# Fitting a minibinder to an NlpC/P60 domain

How do you grip a surface where charged groups sit beside greasy and aromatic ones? Covering a nonpolar side chain releases water favorably, but covering a charge is costly unless it finds a partner. That is the problem facing this 83-residue helical minibinder, whose target is an NlpC/P60 domain-containing protein from Acetobacteraceae.

Target sequence: MPADGATVAAEARLWIGTPWHHQARLRSVGVDCGGLVVGVARDLGLPLDDYPPGYGRHPDGRSLRAWIEARFTRIAAMEEGAMPLMEFTPGLPQHVGIVTRLAGGWGLVHAWAQLRRVVEHPITDDWTARICRDGAGPLVYRLPGIV

Starting binder: RAREIVERLRRRLPNRRRRFRVLRRVLLRLFPENEYLHRLLEEVARMGGEEAEEDMEAVAEAWLGAMPEEEIERVIEEAIEEQ

Here is the predicted structure of the unmutated complex.
């Protein structure tokens, strides 16, 4: 069956509680923010078979976005299963997660180093402010292979 | 901003254990039917020590912004008075 945004969101929720490990993507039982997205894609059989560069500890401000845009489709607005590109320092895209639907609005499932695990929480104004933007608006993407 | 609310609480309540208890109580009262959040808060409490105290503040920063600031402040005052 073809995967849609709701399927991506449901798969991401299965990862909740997975321990976060810096650079975990090879031999660890844990995951970082990019590893979560790739792991979800792999679980669903989506065409995403390598890991993004330049996120986490030493973002260079361009490599993560370039990797994403070569593989993902940019979308105009948030939708279930979308992947927002986020920054903690202005101008330095370095974080991603998966959008979910909550009763009160959008939620975010992400591997968050501060809580050392994959969590889900609302996308509040504080988190919306972290979504990167350019002249065309927010940087939000649809995973490859999604209908 | 939820971060600013937590920062003000840190200055007002410098004792880390008291701040932990206040934040936990505030989150439980603001989100009484959120079972995922309640399980997360139990997990954080089980950790103990400085890690639990740091995690409680991160959870508060992630969740408090889903509520109006005046309600957050009222519930904080109630929780402090109960201590």
């Amino acid at each position: 069956m073809p995967a849609d945004g709701a399927t991506v969101a449901a798969e991401a929720r299965l990862w909740i509680g997975t321990p976060w490990h810096h650079q975990a993507r090879l031999r660890s039982v844990g995951v970082d923010c990019g590893g979560l997205v790739v792991g979800v894609a792999r679980d669903l059989g989506l065409p995403l078979d390598d890991y993004p560069p330049g996120y986490g500890r030493h973002p260079d401000g361009r490599s993560l976005r370039a990797w994403i845009e070569a593989r993902f489709t940019r979308i105009a607005a948030m939708e279930e299963g979308a992947m927002p590109l986020m920054e903690f320092t202005p101008g330095l895209p370095q974080h991603v997660g998966i959008v979910t639907r909550l009763a009160g609005g959008w939620g975010l499932v992400h591997a968050w180093a501060q809580l050392r695990r994959v969590v889900e929480h609302p996308i509040t104004d504080d988190w919306t402010a972290r979504i990167c933007r350019d002249g065309a608006g927010p940087l939000v993407y649809r995973l490859p292979g999604i209908v | 901003r939820a971060r600013e609310i937590v920062e003000r609480l840190r200055r007002r309540l410098p004792n880390r254990r008291r701040r932990f208890r206040v934040l936990r109580r505030v989150l439980l009262r603001l989100f009484p039917e959120n079972e995922y959040l309640h399980r997360l808060l139990e997990e954080v409490a089980r950790m103990g020590g400085e890690e639990a105290e740091e995690d409680m503040e991160a959870v508060a920063e992630a969740w408090l912004g889903a509520m109006p600031e005046e309600e957050i402040e009222r519930v904080i005052e109630e929780a402090i008075e109960e201590q």

All structures and binding effects here are computed, and none has been tested experimentally. Each step mutates the parent sequence, the best binder so far.

## Step 1: A2S

Does A2S do anything to binding at all?

Prediction: Not really, and the parent stays. Binder Ala2, in helix 1, hydrogen-bonds to target Asp126 through its backbone. Serine keeps that bond, which probably explains the tie.

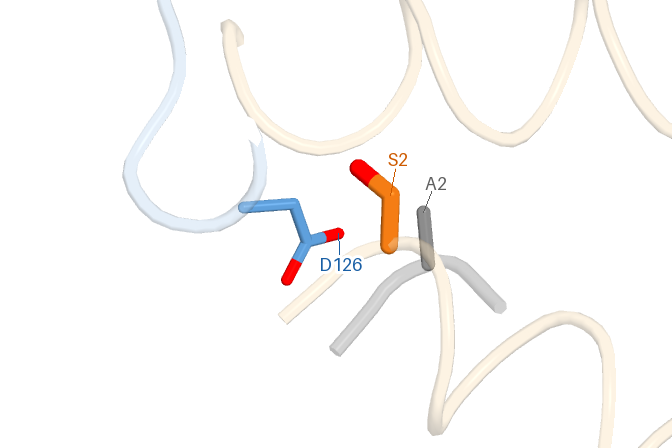
A2S, with the old side chain gray, the new one orange and target Asp126 blue. Throughout, dashed lines are the polar contacts of just the one model drawn; some don't hold up in repeat predictions, and the text doesn't count them.

## Step 2: D55N/A58P

Does D55N/A58P hurt binding?

Prediction: Yes, it hurts. In the parent's helix 4, Asp55 touches target Leu115 and forms a salt bridge with Arg116, while binder Ala58 meets target Gln114. The mutant cannot be placed reliably. Lost charge or a proline-distorted helix could be responsible.

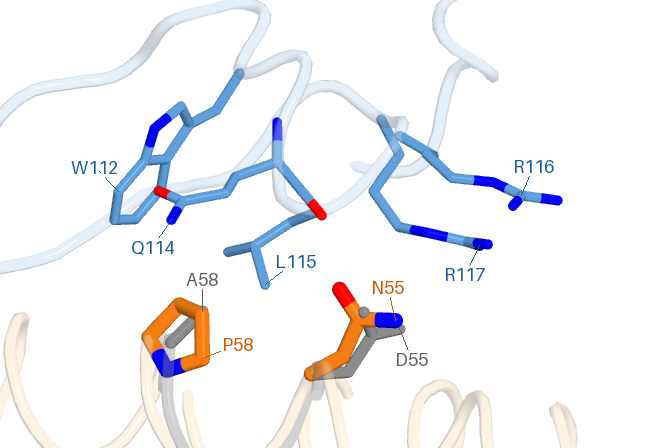
D55N/A58P beside target Trp112, Gln114, Leu115, Arg116 and Arg117.

## Step 3: D55F/A66I

Should we expect D55F/A66I to boost binding?

Prediction: No, expect a steep decline. Phenylalanine removes the acid that pairs with target Arg116, and isoleucine enlarges binder Ala66, which rests on target Pro122. No trustworthy binding arrangement emerges, and either mutation could be the cause.

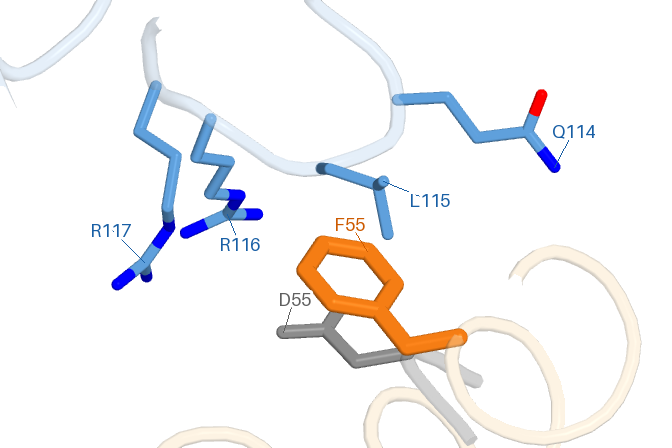
D55F beside target Gln114, Leu115, Arg116 and Arg117.

## Step 4: Y36H

How does Y36H alter recognition of the target?

Prediction: Recognition improves greatly, and Y36H joins the parent sequence. In helix 3, binder Tyr36 leans on target Ile16 and hydrogen-bonds to the backbone of target Glu120. Histidine keeps only the Ile16 contact. Its smaller ring may fit more comfortably, but the contacts alone do not explain the gain.

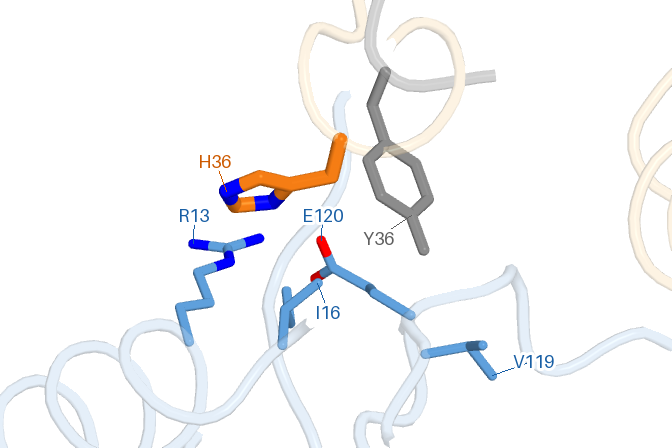
Y36H beside target Arg13, Ile16, Val119 and Glu120.

## Step 5: E43D/E51P

Does E43D/E51P bind less or more avidly than the parent?

Prediction: Less avidly. Binder Glu43 forms a salt bridge with target Arg117, which the shorter aspartate hardly reaches. Binder Glu51 pairs with target Arg116, whereas proline makes no lasting contact. Both losses plausibly contribute.

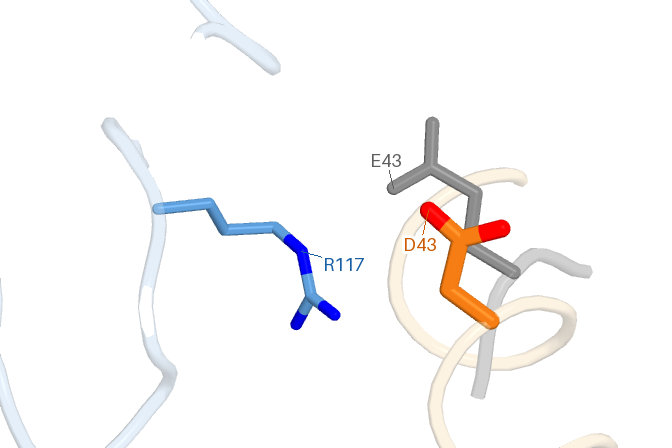
E43D beside target Arg117.

## Step 6: L28R/M47E

Does L28R/M47E improve binding?

Prediction: Yes, and both mutations carry forward. Binder Met47, in helix 3, only grazes target Arg116 and Arg117, while glutamate forms salt bridges with both. Position 28, in helix 2, has no consistent target contact before or after. The new charge pairing is the likelier explanation, though neither mutation is tested alone.

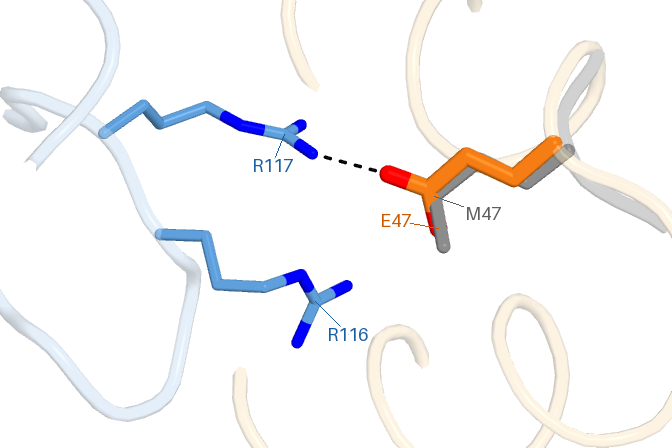
M47E beside target Arg116 and Arg117.

## Step 7: H36N/A66K

Does H36N/A66K make any difference to binding?

Prediction: Yes, it weakens it sharply. Binder His36 sits against target Ile16, but asparagine merely brushes Ile16 and Glu120. Lysine at 66 retains alanine's contact with target Pro122. The missing ring, or lysine's bulk and charge, could account for the drop.

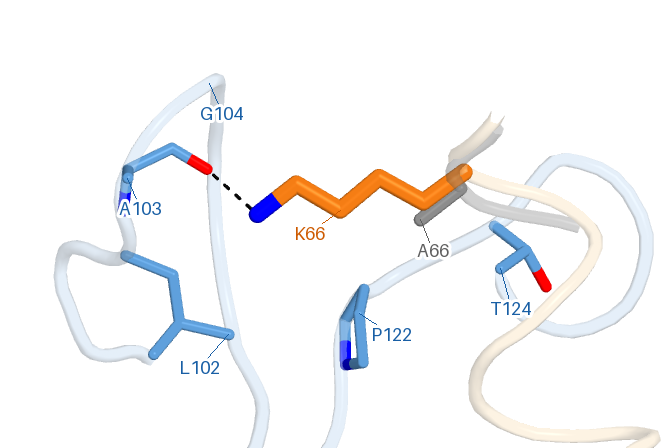
A66K beside target Leu102, Gly104, Pro122 and Thr124.

## Step 8: E47Q/D55R

Does E47Q/D55R harm binding?

Prediction: Yes, severely. Neutral Gln47 loses both of glutamate's salt bridges. Arg55 replaces another bridge with positive charge near target Arg116 and Arg117, probably turning attraction into repulsion. Packing is also lost between binder Leu40 and target Val119, and between binder Glu51 and target Arg116.

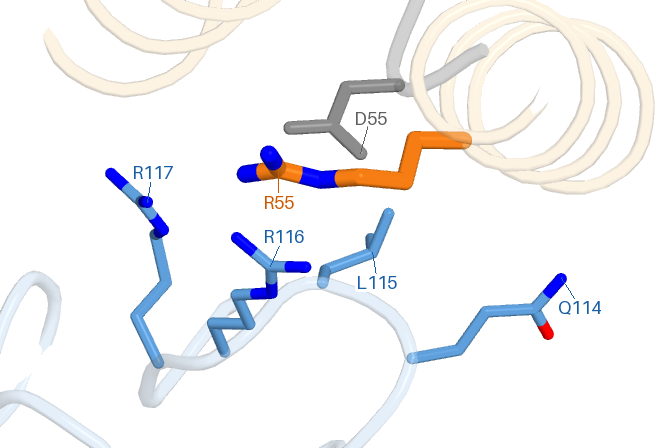
D55R beside target Gln114, Leu115, Arg116 and Arg117.

## Step 9: D55W

Is D55W likely to boost binding?

Prediction: No, expect a large decline. Tryptophan still touches target Leu115 but cannot replace aspartate's salt bridge to Arg116. That arginine also loses its bridge to binder Glu47 and its packing with binder Glu51. This single mutation suggests that Asp55 supports a wider network of charges.

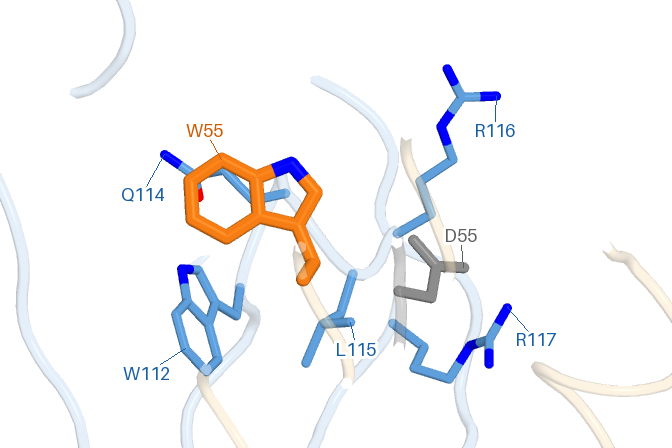
D55W beside target Trp112, Gln114, Leu115, Arg116 and Arg117.

## Step 10: L40F/E51W

How does L40F/E51W affect recognition?

Prediction: Recognition worsens greatly. In the parent, Leu40 nestles against target Arg117 and Val119, and Glu51 pairs with target Arg116. The aromatic replacements add bulk and remove a charge, but the modeled complex is too uncertain to show which matters.

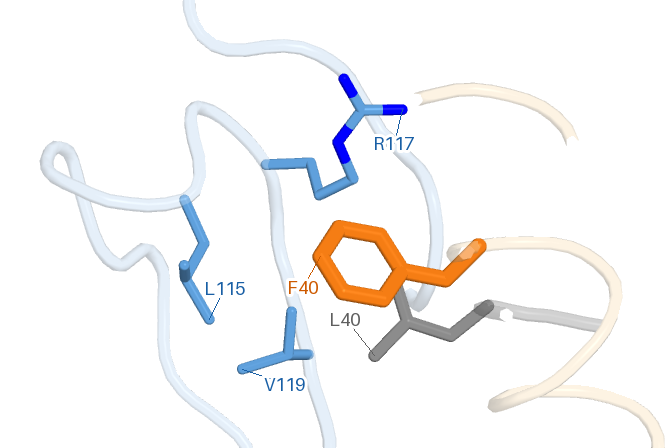
L40F beside target Leu115, Arg117 and Val119.

## Step 11: E43L

Does E43L hold the target less or more tightly?

Prediction: Far less tightly. Leucine gives up the salt bridge to target Arg117 and only skims Gly17, while binder Leu40 loses its Arg117 contact. New contacts from binder His36 to target Arg13 and binder Trp63 to target Glu120 apparently cannot compensate for the missing acid.

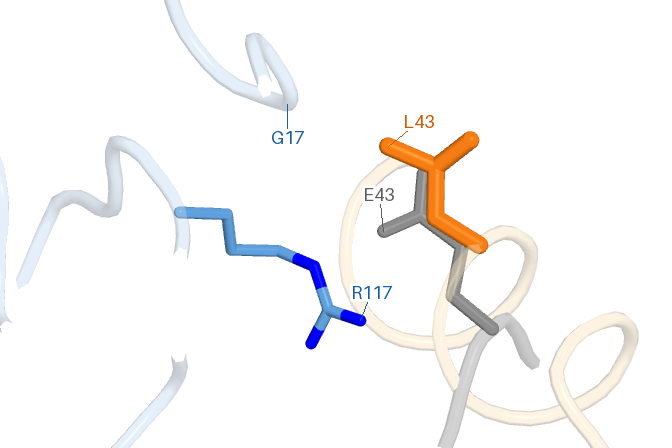
E43L beside target Gly17 and Arg117.

## Step 12: E47D/D55E

Does E47D/D55E strengthen binding?

Prediction: No, it makes binding worse. The shorter Asp47 keeps target Arg117 but loses Arg116. The longer Glu55 keeps target Leu115 and Arg116 and adds a bridge to Arg117. Net charge is unchanged, so the placement of each acid seems to matter.

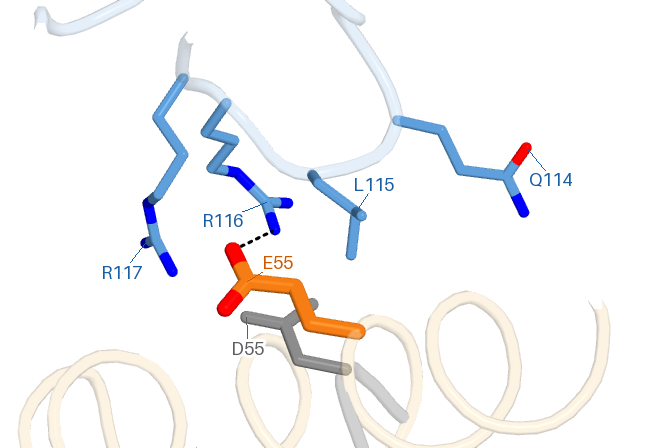
D55E beside target Gln114, Leu115, Arg116 and Arg117.

## Step 13: H36D/W63Y

Does H36D/W63Y change binding at all?

Prediction: Yes, it weakens it greatly. The parent's His36 covers target Ile16, and its Trp63 lies against target His121 and Pro122. Both replacements offer less packing surface, a possible cause, although the mutant has no dependable docked structure.

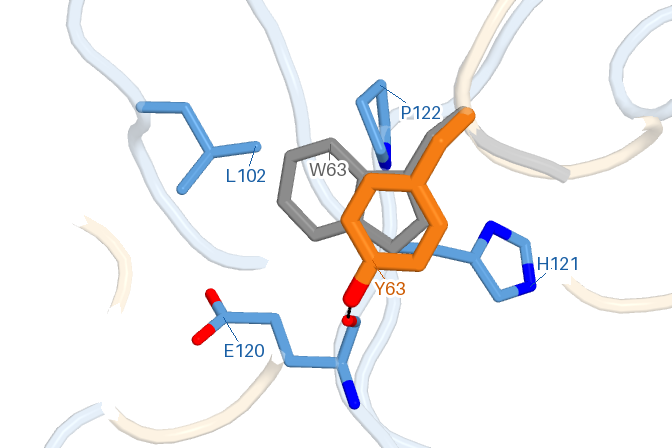
W63Y beside target Leu102, Glu120, His121 and Pro122.

## Step 14: L40I/A58V

Does L40I/A58V impair binding?

Prediction: Yes, it does. Isoleucine loosens binder Leu40's packing on target Arg117 and Val119 to glancing contact. Valine at 58 reaches beyond target Gln114 to Trp112 and Leu115. The loss may outweigh the added contact, or these beta-branched residues may suit their helices poorly.

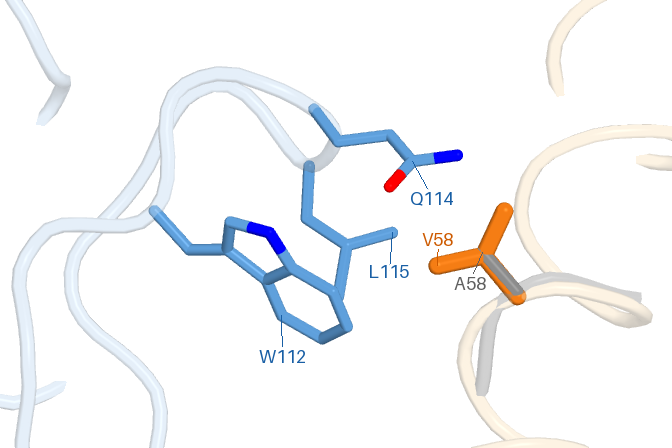
A58V beside target Trp112, Gln114 and Leu115.

## Step 15: E51W

Should we expect a boost from E51W?

Prediction: No, expect a steep fall. Glutamate lies along target Arg116 and pairs with its charge, while tryptophan finds no stable partner. Binder Leu40, Asp55 and Ala66 each lose packing, and binder Glu61 approaches the similarly charged target Asp126, suggesting that the interface shifts.

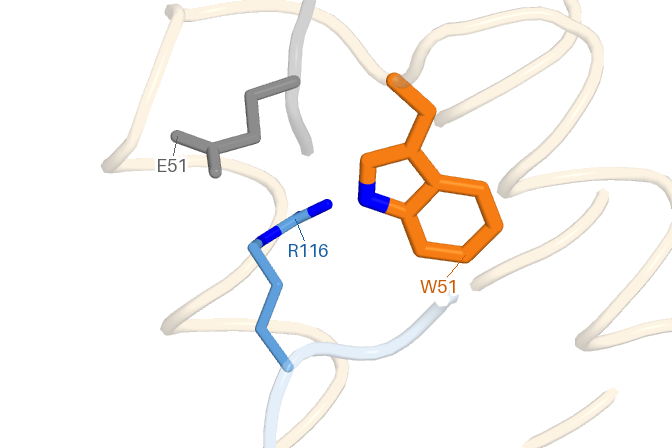
E51W beside target Arg116.

## Step 16: A58E/G65P

What does A58E/G65P do to recognition?

Prediction: Recognition improves, and both mutations enter the parent sequence. Binder position 58 trades target Gln114 for Leu115, without forming a salt bridge. Proline settles onto target Thr124, which binder Gly65 scarcely reaches. Added packing or a stiffer backbone late in helix 4 may help, but the mutations' effects cannot be separated.

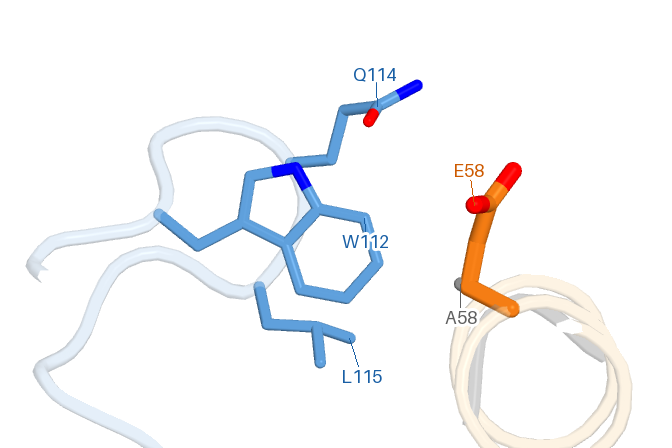
A58E beside target Trp112, Gln114 and Leu115.

## Step 17: E47D/A62Q

Is E47D/A62Q a less or more avid binder than its parent?

Prediction: Less avid. Gln62 keeps alanine's contacts with target Trp112 and His121 and adds a hydrogen bond to Trp127. However, Asp47 again loses target Arg116, and binder Leu40 slips off target Arg117. As in step 12, the shortened acid is a suspect, though not isolated.

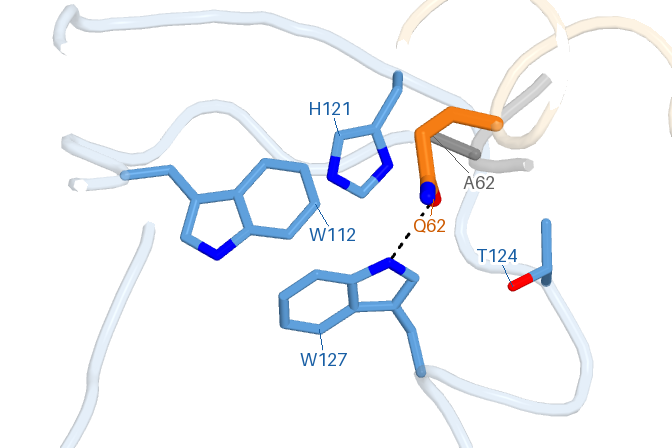
A62Q beside target Trp112, His121, Thr124 and Trp127.

## Step 18: A66L

Does A66L improve binding?

Prediction: No, it makes binding much worse. Leucine keeps alanine's contact with target Pro122 and adds Gly104, while binder His36 gains contacts with target Arg13 and Glu120. These additions do not explain the decline, though the position may simply tolerate bulk poorly.

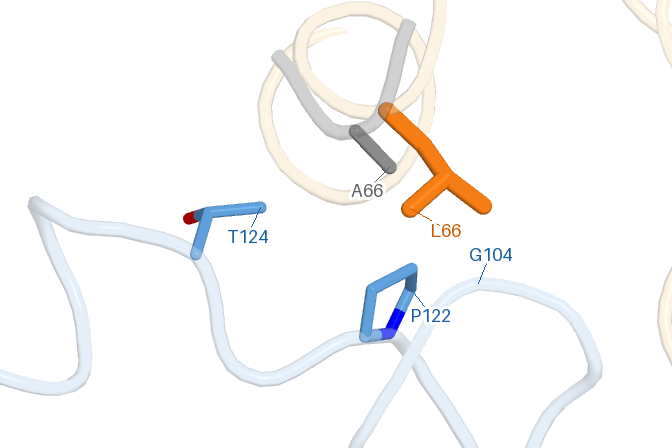
A66L beside target Gly104, Pro122 and Thr124.

## What this target wants

The best design comes from step 16 and carries L28R/Y36H/M47E/A58E/G65P. It is predicted to bind far better than the start, with a confidently modeled interface.

Final binder: RAREIVERLRRRLPNRRRRFRVLRRVLRRLFPENEHLHRLLEEVAREGGEEAEEDMEEVAEAWLPAMPEEEIERVIEEAIEEQ

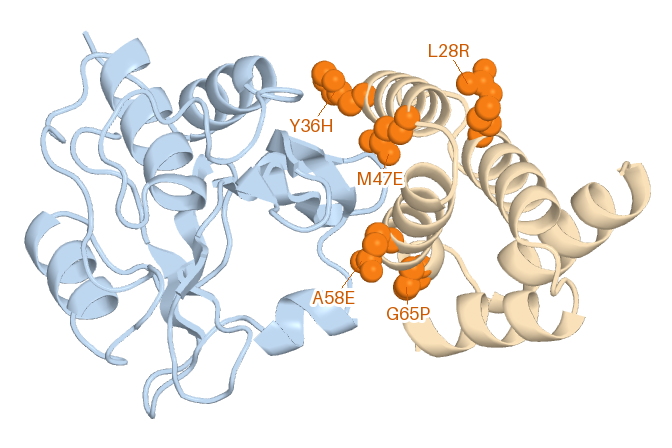
The final complex, with the target pale blue, the binder pale orange and side chains that differ from the start as orange spheres.

The predictions favor acids on helices 3 and 4 surrounding target Arg116 and Arg117: glutamate at binder positions 43, 47 and 51, and aspartate at 55. Length appears to matter along with charge.

Around them, the favored packing puts binder His36 on target Ile16, Leu40 on target Arg117 and Val119, and Trp63 on target His121 and Pro122. Small alanines at 62 and 66 lie against the target's rings. Binder Glu58 and Val59 meet target Leu115, and Pro65 meets target Thr124, although Val59 is never varied and the other two are tested only together.

The predictions argue against removing or resizing the arginine-facing acids, placing positive charge among them, or enlarging Ala66. Proline depends on context, appearing in a favorable pair at 65 but unfavorable pairs at 51 and 58. Extra contacts alone are no assurance of stronger predicted binding.